# Antibody mutations at the interface with a YopX domain protein

The target was the YopX protein domain-containing protein.

Target sequence: MIPKFRAYINMHKKIVDVQEINYKHKEIVWENGRYLEVDFFKDIELLQSTELFDKNGTEIFEGDIVTAMSEGIKGTGVVKRRIDGYWFMYPAWKNGQSWKLAVNEQGDTDVEIIGNKFKDSHLLGEE

Starting antibody Fv, numbered sequentially along each chain: VH: QVQLQQSGPRLVRPSQTLSLTCAISGDSISTSYIQWSWIRQSPSRGLEWLGRTFYDDGFENEYAVSVKSRITVNPDTSRNQFTLQLNSVTPEDTALYYCARARLTRRSSNFDYWGQGTLVTVSS VL: QSALTQPASVSGSPGQSITISCTGTSSNIGGDYYVTWYQQHPDKAPKVLLYYDSRRPSGVSSRFSGSKSGNTASLTISGLQAEDQADYHCSSAANPEEPVFGGGTKLTVL

Backbone model:
């Protein structure tokens, strides 16, 4: 399985699909219409695909802000990869509890994407 | 390996049309995100970009302001080549002409492959 | 007259470091566009030496380095060698804007 990425481009304040990654030169290439753009790792944040989908069938990426319901209680958090390799939403609850993203019987997760941490930090209730 | 091979006459009379051809091997002229350019070099002006062709749902051309009224770059997919036509030449168009390839990037043009060069003299 | 200004010539002795400047405007070098440096030996086509201000292609010695500040880019050659004797061209280009070049700098190794 080849990992899939997006990138947040700091200068343009937008998220783009990554077409090429060059680890030696620490750069990415992305398509901007008929042109390629090159941005360096220091000027971006790479966002890995979880290869999971929200309840609406939308692919979930690192840095997405998601909501989920558990026993009638709504949690909201940022999608992050835990050190053991699993994808979690952080923080799901005020006590720092995390919530692992897992597929249901239909192959989808129970979460819903509501934004991303770069443009929608206000959805986390503090900004 | 990409190679660019140039051909065309070395002597052109004033007021006539300068025509050069660049044949491409190791790549396709219709490869996405690739520009195919003509660049000339003279002692008085150094390197000077003239124009390019590139494929983006059809071929498009872009030309330097200084020659825009006189230049045409023609892609030819069947022969995998592109031509330069520069009309109404004067002795100031005497130069060493190169074709060159670069990726079509937003913030740079890095010409990584060049033809061998053709010295064109414009004189009676 | 070139859009980018380079010194016409520079010279140095083997083992020294030299710097070649390339000055443009806010419309090119200063306008968030990358500088490309080309090395050109006599009777040869230019060859990319540095791109994206400072990146070296495969096969280019680490003795070559680049930097950029404001409207000025600099190529530095450390440990100067006889084979470095050549013409050096800077370029600044953005699409769809046209590529522009410096007038070139002849490096002589004494």
């Amino acid at each position: 399985m080849i990992p899939k990425f997006r990138a947040y481009i700091n200068m343009h304040k937008k998220i783009v699909d990554v077409q090429e990654i060059n680890y030696k030169h620490k750069e990415i290439v992305w398509e901007n219409g008929r042109y390629l753009e090159v941005d360096f790792f220091k000027d971006i944040e790479l966002l890995q695909s979880t290869e999971l989908f929200d309840k609406n069938g939308t692919e979930i990426f690192e840095g997405d802000i998601v909501t989920a319901m558990s026993e009638g209680i709504k949690g909201t958090g940022v999608v992050k990869r835990r050190i053991d390799g699993y994808w979690f939403m952080y923080p799901a609850w005020k006590n720092g509890q995390s919530w692992k993203l897992a597929v249901n019987e239909q192959g989808d997760t129970d979460v819903e994407i509501i934004g991303n941490k770069f443009k929608d930090s206000h959805l986390l209730g503090e900004e | 390996q990409v190679q660019l091979q140039q051909s065309g006459p070395r002597l052109v009379r004033p007021s006539q049309t300068l025509s050069l051809t660049c044949a491409i091997s190791g790549d396709s002229i219709s490869t996405s995100y690739i520009q195919w350019s003509w660049i000339r070099q003279s002692p008085s002006r150094g390197l000077e970009w003239l124009g390019r062709t590139f494929y983006d749902d059809g071929f498009e051309n872009e030309y330097a302001v200084s020659v825009k009224s006189r230049i045409t770059v023609n892609p030819d997919t069947s022969r995998n080549q592109f031509t330069l036509q520069l009309n109404s030449v004067t002795p100031e168009d005497t130069a060493l002409y190169y074709c060159a390839r670069a990726r079509l990037t937003r913030r740079s043009s890095n010409f990584d492959y060049w033809g061998q060069g053709t010295l064109v003299t414009v004189s009676s | 007259q070139s859009a980018l200004t380079q010194p016409a010539s520079v010279s140095g002795s083997p083992g020294q470091s030299i710097t070649i400047s390339c000055t443009g405007t806010s419309s090119n070098i200063g306008g968030d566009y990358y500088v490309t440096w080309y090395q050109q030996h006599p009777d040869k086509a230019p060859k990319v030496l540095l791109y994206y201000d400072s990146r070296r292609p495969s096969g280019v010695s680490s003795r070559f380095s680049g930097s950029k500040s404001g409207n000025t880019a600099s190529l530095t050659i450390s440990g100067l060698q006889a084979e470095d004797q050549a013409d050096y061209h800077c370029s600044s280009a953005a699409n769809p804007e046209e590529p522009v070049f410096g007038g070139g700098t002849k490096l002589t190794v004494l």

All structures and outcomes here were computed, and none was verified in the lab.

## The heavy-chain CDR-H3 and CDR-H1 loops

Trial 1 changed heavy-chain leucine 104 to aspartate. The leucine lay against target Tyr35 and shared a backbone hydrogen bond with target Leu36. This mutation was expected to weaken the complex severely. The variant could not be placed reliably on the target, so its contacts were unknown, but a short, charged side chain was probably a poor substitute for hydrocarbon beside an aromatic ring.

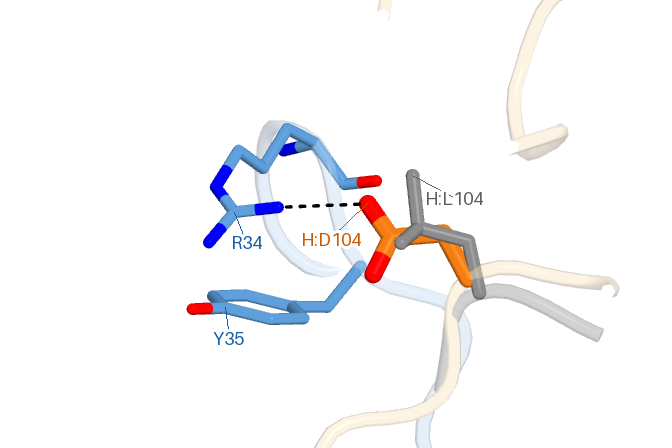
Heavy-chain leucine 104 to aspartate, with the old side chain in gray, the new one in orange, and target Arg34 and Tyr35 in blue. Here and below, any dashes link polar atoms that lie close in one sampled model; the description keeps to bonds found in a majority of the models.

Trial 2 changed heavy-chain tyrosine 33 to valine. The tyrosine touched target Glu31, Arg34, Tyr35 and Leu36, and hydrogen-bonded to that glutamate. Predicted engagement with the target faded sharply. No dependable binding arrangement emerged, perhaps because valine was too small to cover the surface the ring had spanned.

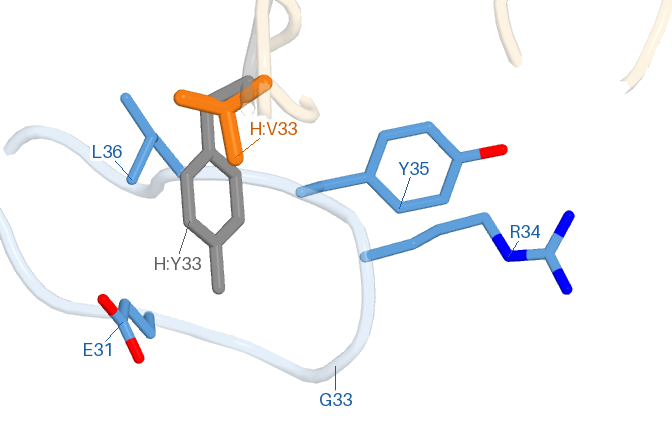
Heavy-chain tyrosine 33 to valine, overlaid on the parent's pose, with target Glu31, Gly33, Arg34, Tyr35 and Leu36.

Trial 3 changed heavy-chain arginine 106 to tryptophan. The arginine rested against target Tyr35 and Glu37, formed a salt bridge with the latter, and shared a backbone hydrogen bond with target Leu36. With tryptophan, the binder was predicted to hold the target less firmly. Its placement was uncertain, though trading a flexible, positive side chain for a rigid, neutral one would have sacrificed the charge pairing.

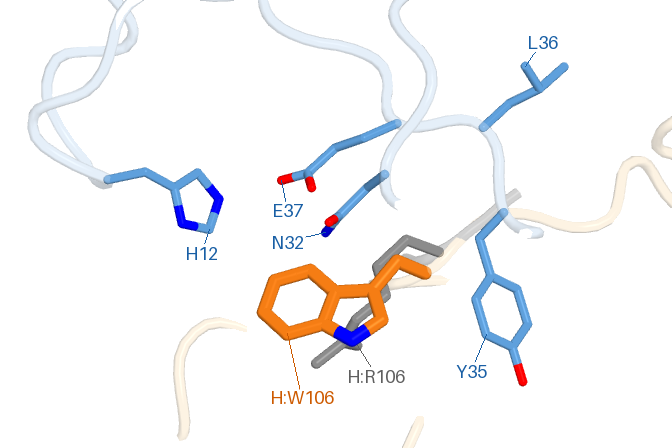
Heavy-chain arginine 106 to tryptophan, with target His12, Asn32, Tyr35, Leu36 and Glu37.

Trial 4 changed heavy-chain leucine 104 to tryptophan, again at the contact with target Tyr35 and Leu36. This made for a far worse predicted binder. There was no trustworthy geometry to inspect, but hydrophobic character alone seemed insufficient, and the indole may have been too bulky. The starting design remained the parent.

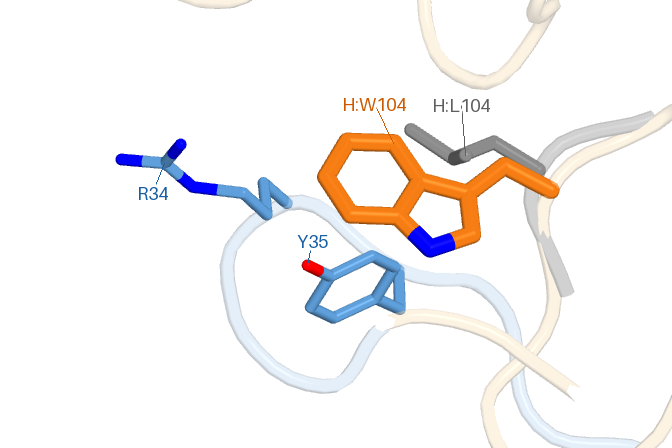
Heavy-chain leucine 104 to tryptophan, overlaid on the parent's pose, with target Arg34 and Tyr35.

## The light-chain loops

Trial 5 changed light-chain tyrosine 52 to tryptophan in CDR-L2, where the tyrosine touched target Glu27, Val38 and Phe40. The computed verdict was an impaired binder, and the tyrosine stayed. The variant had no well-defined position on the target. Possibly the larger ring did not fit the space the phenol had occupied.

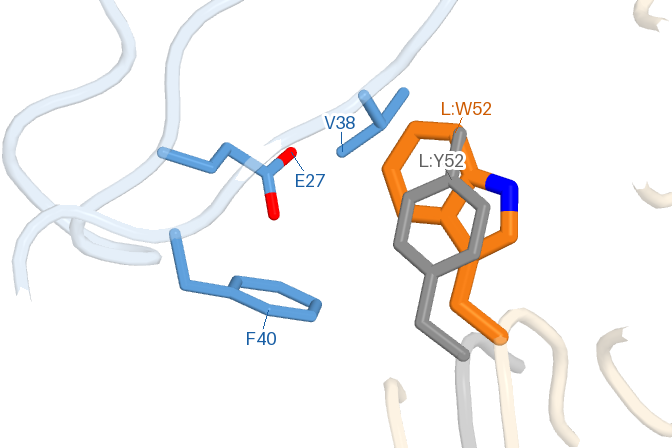
Light-chain tyrosine 52 to tryptophan, with target Glu27, Val38 and Phe40.

Trial 6 changed light-chain tyrosine 34 to tryptophan in CDR-L1, where the tyrosine touched target Phe40. The mutation was expected to strengthen the complex, and this variant became the parent. Tryptophan kept that contact and also reached target Val38, suggesting that its broader ring covered the hydrophobic patch better. Elsewhere, light-chain Glu97 met target Tyr35, light-chain Arg55 left target Phe40, and heavy-chain Arg107 lost its salt bridge to target Asp39.

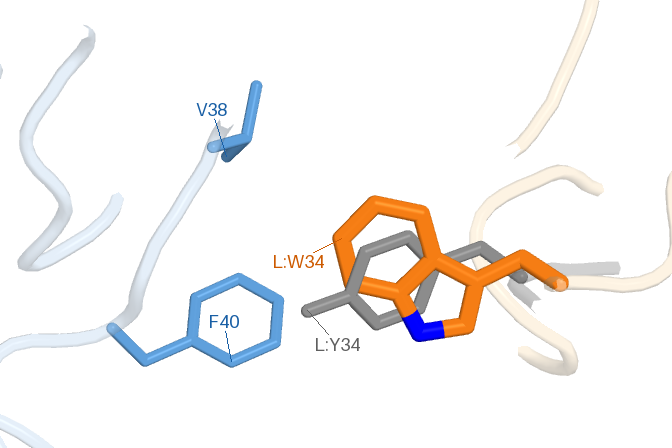
Light-chain tyrosine 34 to tryptophan, with target Val38 and Phe40.

Trial 7 changed light-chain alanine 93 to lysine, at a CDR-L3 position with no lasting target contact. Predicted engagement intensified, and the lysine joined light-chain Trp34 in the parent. It made no persistent contact either. However, light-chain Pro96 now lay against target Tyr35 and hydrogen-bonded to it through the backbone, while light-chain Glu97 lost its packing there. An indirect effect on the loop was plausible, but the contacts did not establish a cause.

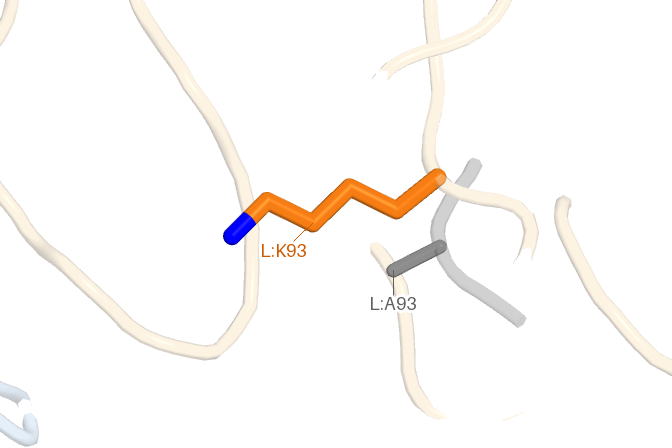
Light-chain alanine 93 to lysine, with no target residue near enough to draw.

## Around target Tyr35 and along the light chain

Trial 8 changed heavy-chain leucine 104 to histidine. In this parent, the leucine still met target Tyr35 and the backbone of target Leu36. With histidine, the modelled binder held the target much less firmly. Those local contacts survived, but heavy-chain Tyr33 lost its hydrogen bonds to target Glu31 and the Gly33 backbone, along with its packing against target Arg34. Heavy-chain Arg52 also came close to that like-charged arginine.

New contacts from heavy-chain Arg103 to target Leu36 and from light-chain Glu97 to target Tyr35 apparently did not compensate. The flat, polar ring may have altered how the neighboring loops sat.

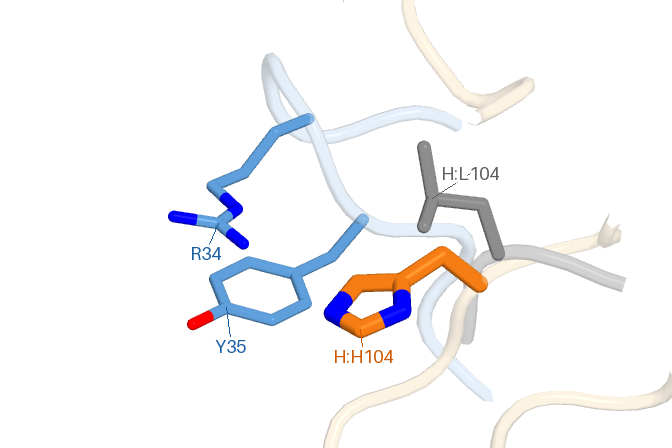
Heavy-chain leucine 104 to histidine, with target Arg34 and Tyr35.

Trial 9 changed heavy-chain leucine 104 to valine, at the same contact with target Tyr35 and Leu36. The result was a far worse predicted binder. Valine retained the local contacts, and light-chain Glu97 gained packing and a hydrogen bond with target Tyr35. Yet heavy-chain Tyr33 suffered the same losses, and heavy-chain Arg52 again approached target Arg34. Since valine is nonpolar but shorter and branched nearer the backbone, leucine's reach and shape probably mattered.

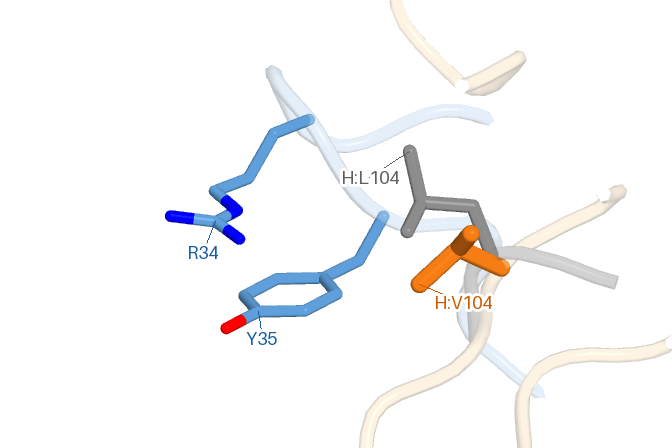
Heavy-chain leucine 104 to valine, with target Arg34 and Tyr35.

Trial 10 changed light-chain tryptophan 34 to tyrosine, replacing the ring that touched target Val38 and Phe40. The prediction was for impaired binding, so tryptophan stayed. Tyrosine reached only target Phe40, which light-chain Arg55 also touched again. This supported the value of covering target Val38, now with light-chain Lys93 present.

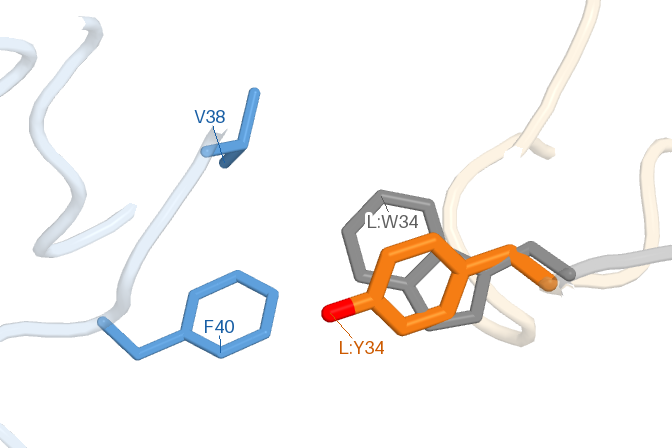
Light-chain tryptophan 34 to tyrosine, with target Val38 and Phe40.

Trial 11 changed light-chain proline 57 to alanine, at a CDR-L2 position without sustained target contact. This was expected to leave the complex essentially unchanged, and the parent was kept. Alanine did not engage the target either, and the proline's backbone constraint appeared to matter little.

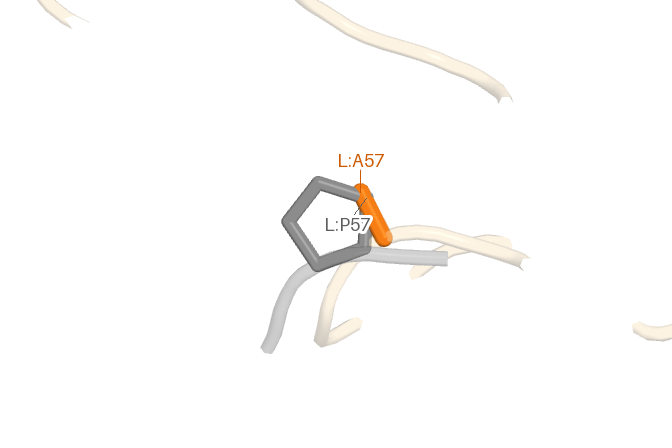
Light-chain proline 57 to alanine, with no target residue close enough to show.

Trial 12 changed heavy-chain leucine 104 to glutamine, where leucine met target Tyr35 and Leu36. Computed engagement fell steeply. Glutamine preserved the packing and backbone bond, and light-chain Glu97 hydrogen-bonded to target Tyr35. As with histidine and valine, heavy-chain Tyr33 lost its hydrogen bonds and its contact with target Arg34, while heavy-chain Arg52 drew near that arginine. The recurring pattern suggested that leucine's particular nonpolar shape helped seat the surrounding interface.

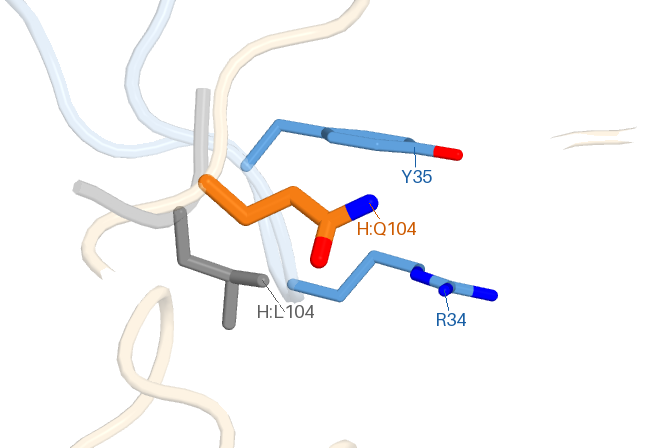
Heavy-chain leucine 104 to glutamine, with target Arg34 and Tyr35.

## The heavy chain along target Glu31 to Val38

Trial 13 changed heavy-chain phenylalanine 54 to glutamate in CDR-H2, where the ring leaned on target Arg34. With glutamate, the binder was predicted to hold the target about as firmly, and the parent stayed. A salt bridge to the same arginine replaced the packing. The cost of removing water from the charges may have offset their attraction.

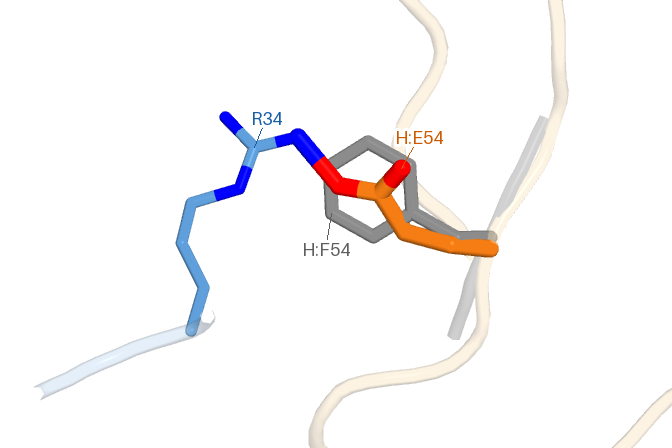
Heavy-chain phenylalanine 54 to glutamate, with target Arg34.

Trial 14 changed heavy-chain threonine 105 to isoleucine in CDR-H3, where the threonine touched target Leu36. This made for a better predicted binder, which became the parent. Isoleucine lay against target Val38 instead, while light-chain Pro96 lost its contacts with target Tyr35. Both side chains are beta-branched, but isoleucine is longer and lacks the hydroxyl, which probably suited this hydrophobic part of the target strand.

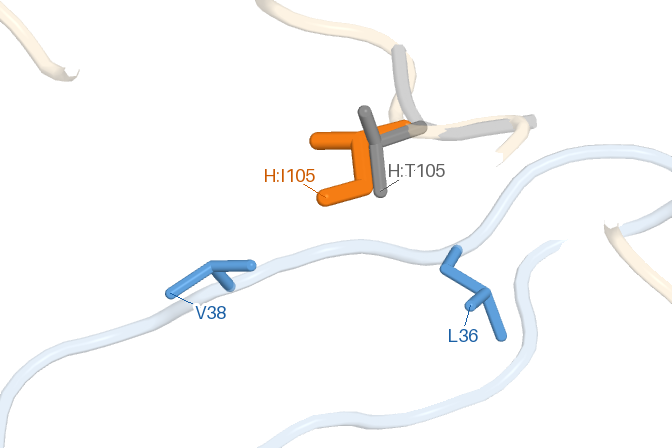
Heavy-chain threonine 105 to isoleucine, with target Leu36 and Val38.

Trial 15 changed heavy-chain tyrosine 33 to phenylalanine. The tyrosine touched target Glu31, Arg34, Tyr35 and Leu36, and hydrogen-bonded to target Glu31 and the Gly33 backbone. The computed verdict was a roughly equivalent binder, so tyrosine was retained. Phenylalanine kept the packing without the hydrogen bonds. Taken with the valine result at this position, that suggested the ring mattered much more than the hydroxyl.

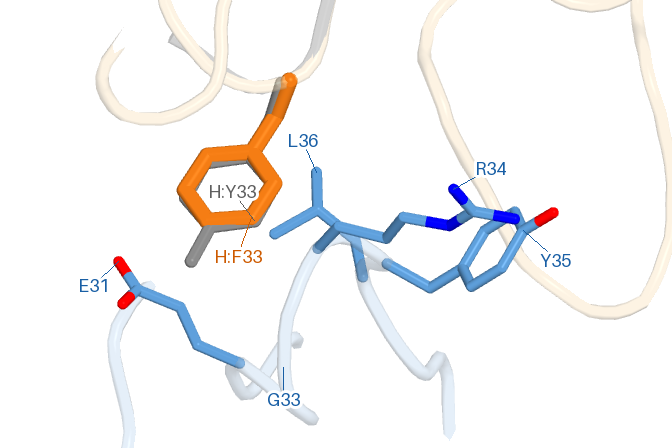
Heavy-chain tyrosine 33 to phenylalanine, with target Glu31, Gly33, Arg34, Tyr35 and Leu36.

Trial 16 changed heavy-chain phenylalanine 54 to valine, replacing the ring beside target Arg34. The complex was expected to remain about as strong, and the mutation was not carried forward. Valine made no consistent target contact, while light-chain Pro96 regained its packing and backbone hydrogen bond with target Tyr35. As with glutamate, the ring here appeared dispensable.

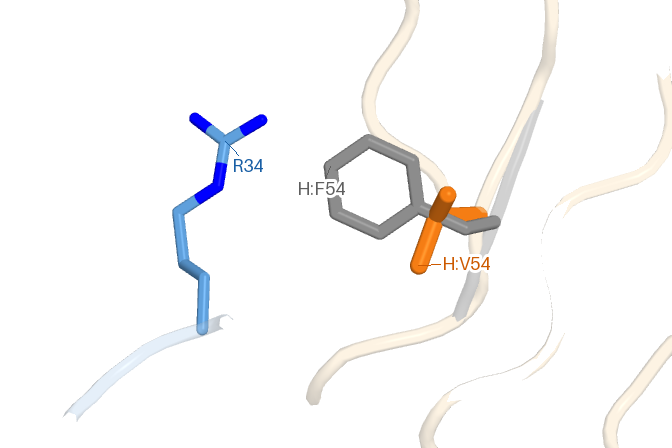
Heavy-chain phenylalanine 54 to valine, with target Arg34.

## The interface as a whole

The best design came from trial 14 and combined light-chain tyrosine 34 to tryptophan, light-chain alanine 93 to lysine and heavy-chain threonine 105 to isoleucine. It was predicted to bind far better than the start, with moderate confidence in the modelled interface.

Its sequence: VH: QVQLQQSGPRLVRPSQTLSLTCAISGDSISTSYIQWSWIRQSPSRGLEWLGRTFYDDGFENEYAVSVKSRITVNPDTSRNQFTLQLNSVTPEDTALYYCARARLIRRSSNFDYWGQGTLVTVSS VL: QSALTQPASVSGSPGQSITISCTGTSSNIGGDYWVTWYQQHPDKAPKVLLYYDSRRPSGVSSRFSGSKSGNTASLTISGLQAEDQADYHCSSKANPEEPVFGGGTKLTVL

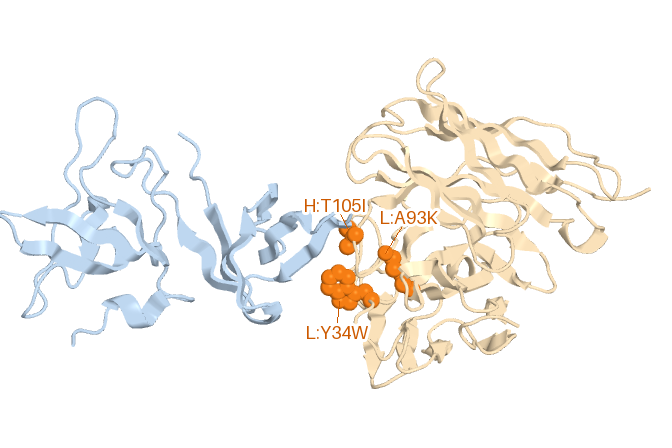
The whole final complex, with the target in pale blue, the binder in pale orange and the side chains that differ from the start as orange spheres.

The predictions favored a CDR-H3 that ran along the target strand, with heavy-chain Leu104 and Arg106 hydrogen-bonded to the backbone of target Leu36. Leucine beside target Tyr35 was strongly preferred over aspartate, tryptophan, histidine, valine and glutamine. The arginine, paired with target Glu37, was preferred over tryptophan. Heavy-chain position 33 appeared to need an aromatic ring, with either tyrosine or phenylalanine serving.

They also favored nonpolar coverage of target Val38 and Phe40, with light-chain Trp34 reaching both and heavy-chain Ile105 meeting the valine. Light-chain Lys93 was favored for less clear reasons, while heavy-chain position 54 and light-chain position 57 tolerated the substitutions tried. On these predictions, the changes to avoid were replacing heavy-chain Leu104, shrinking heavy-chain Tyr33 to valine, and putting tryptophan at heavy-chain position 106 or light-chain position 52.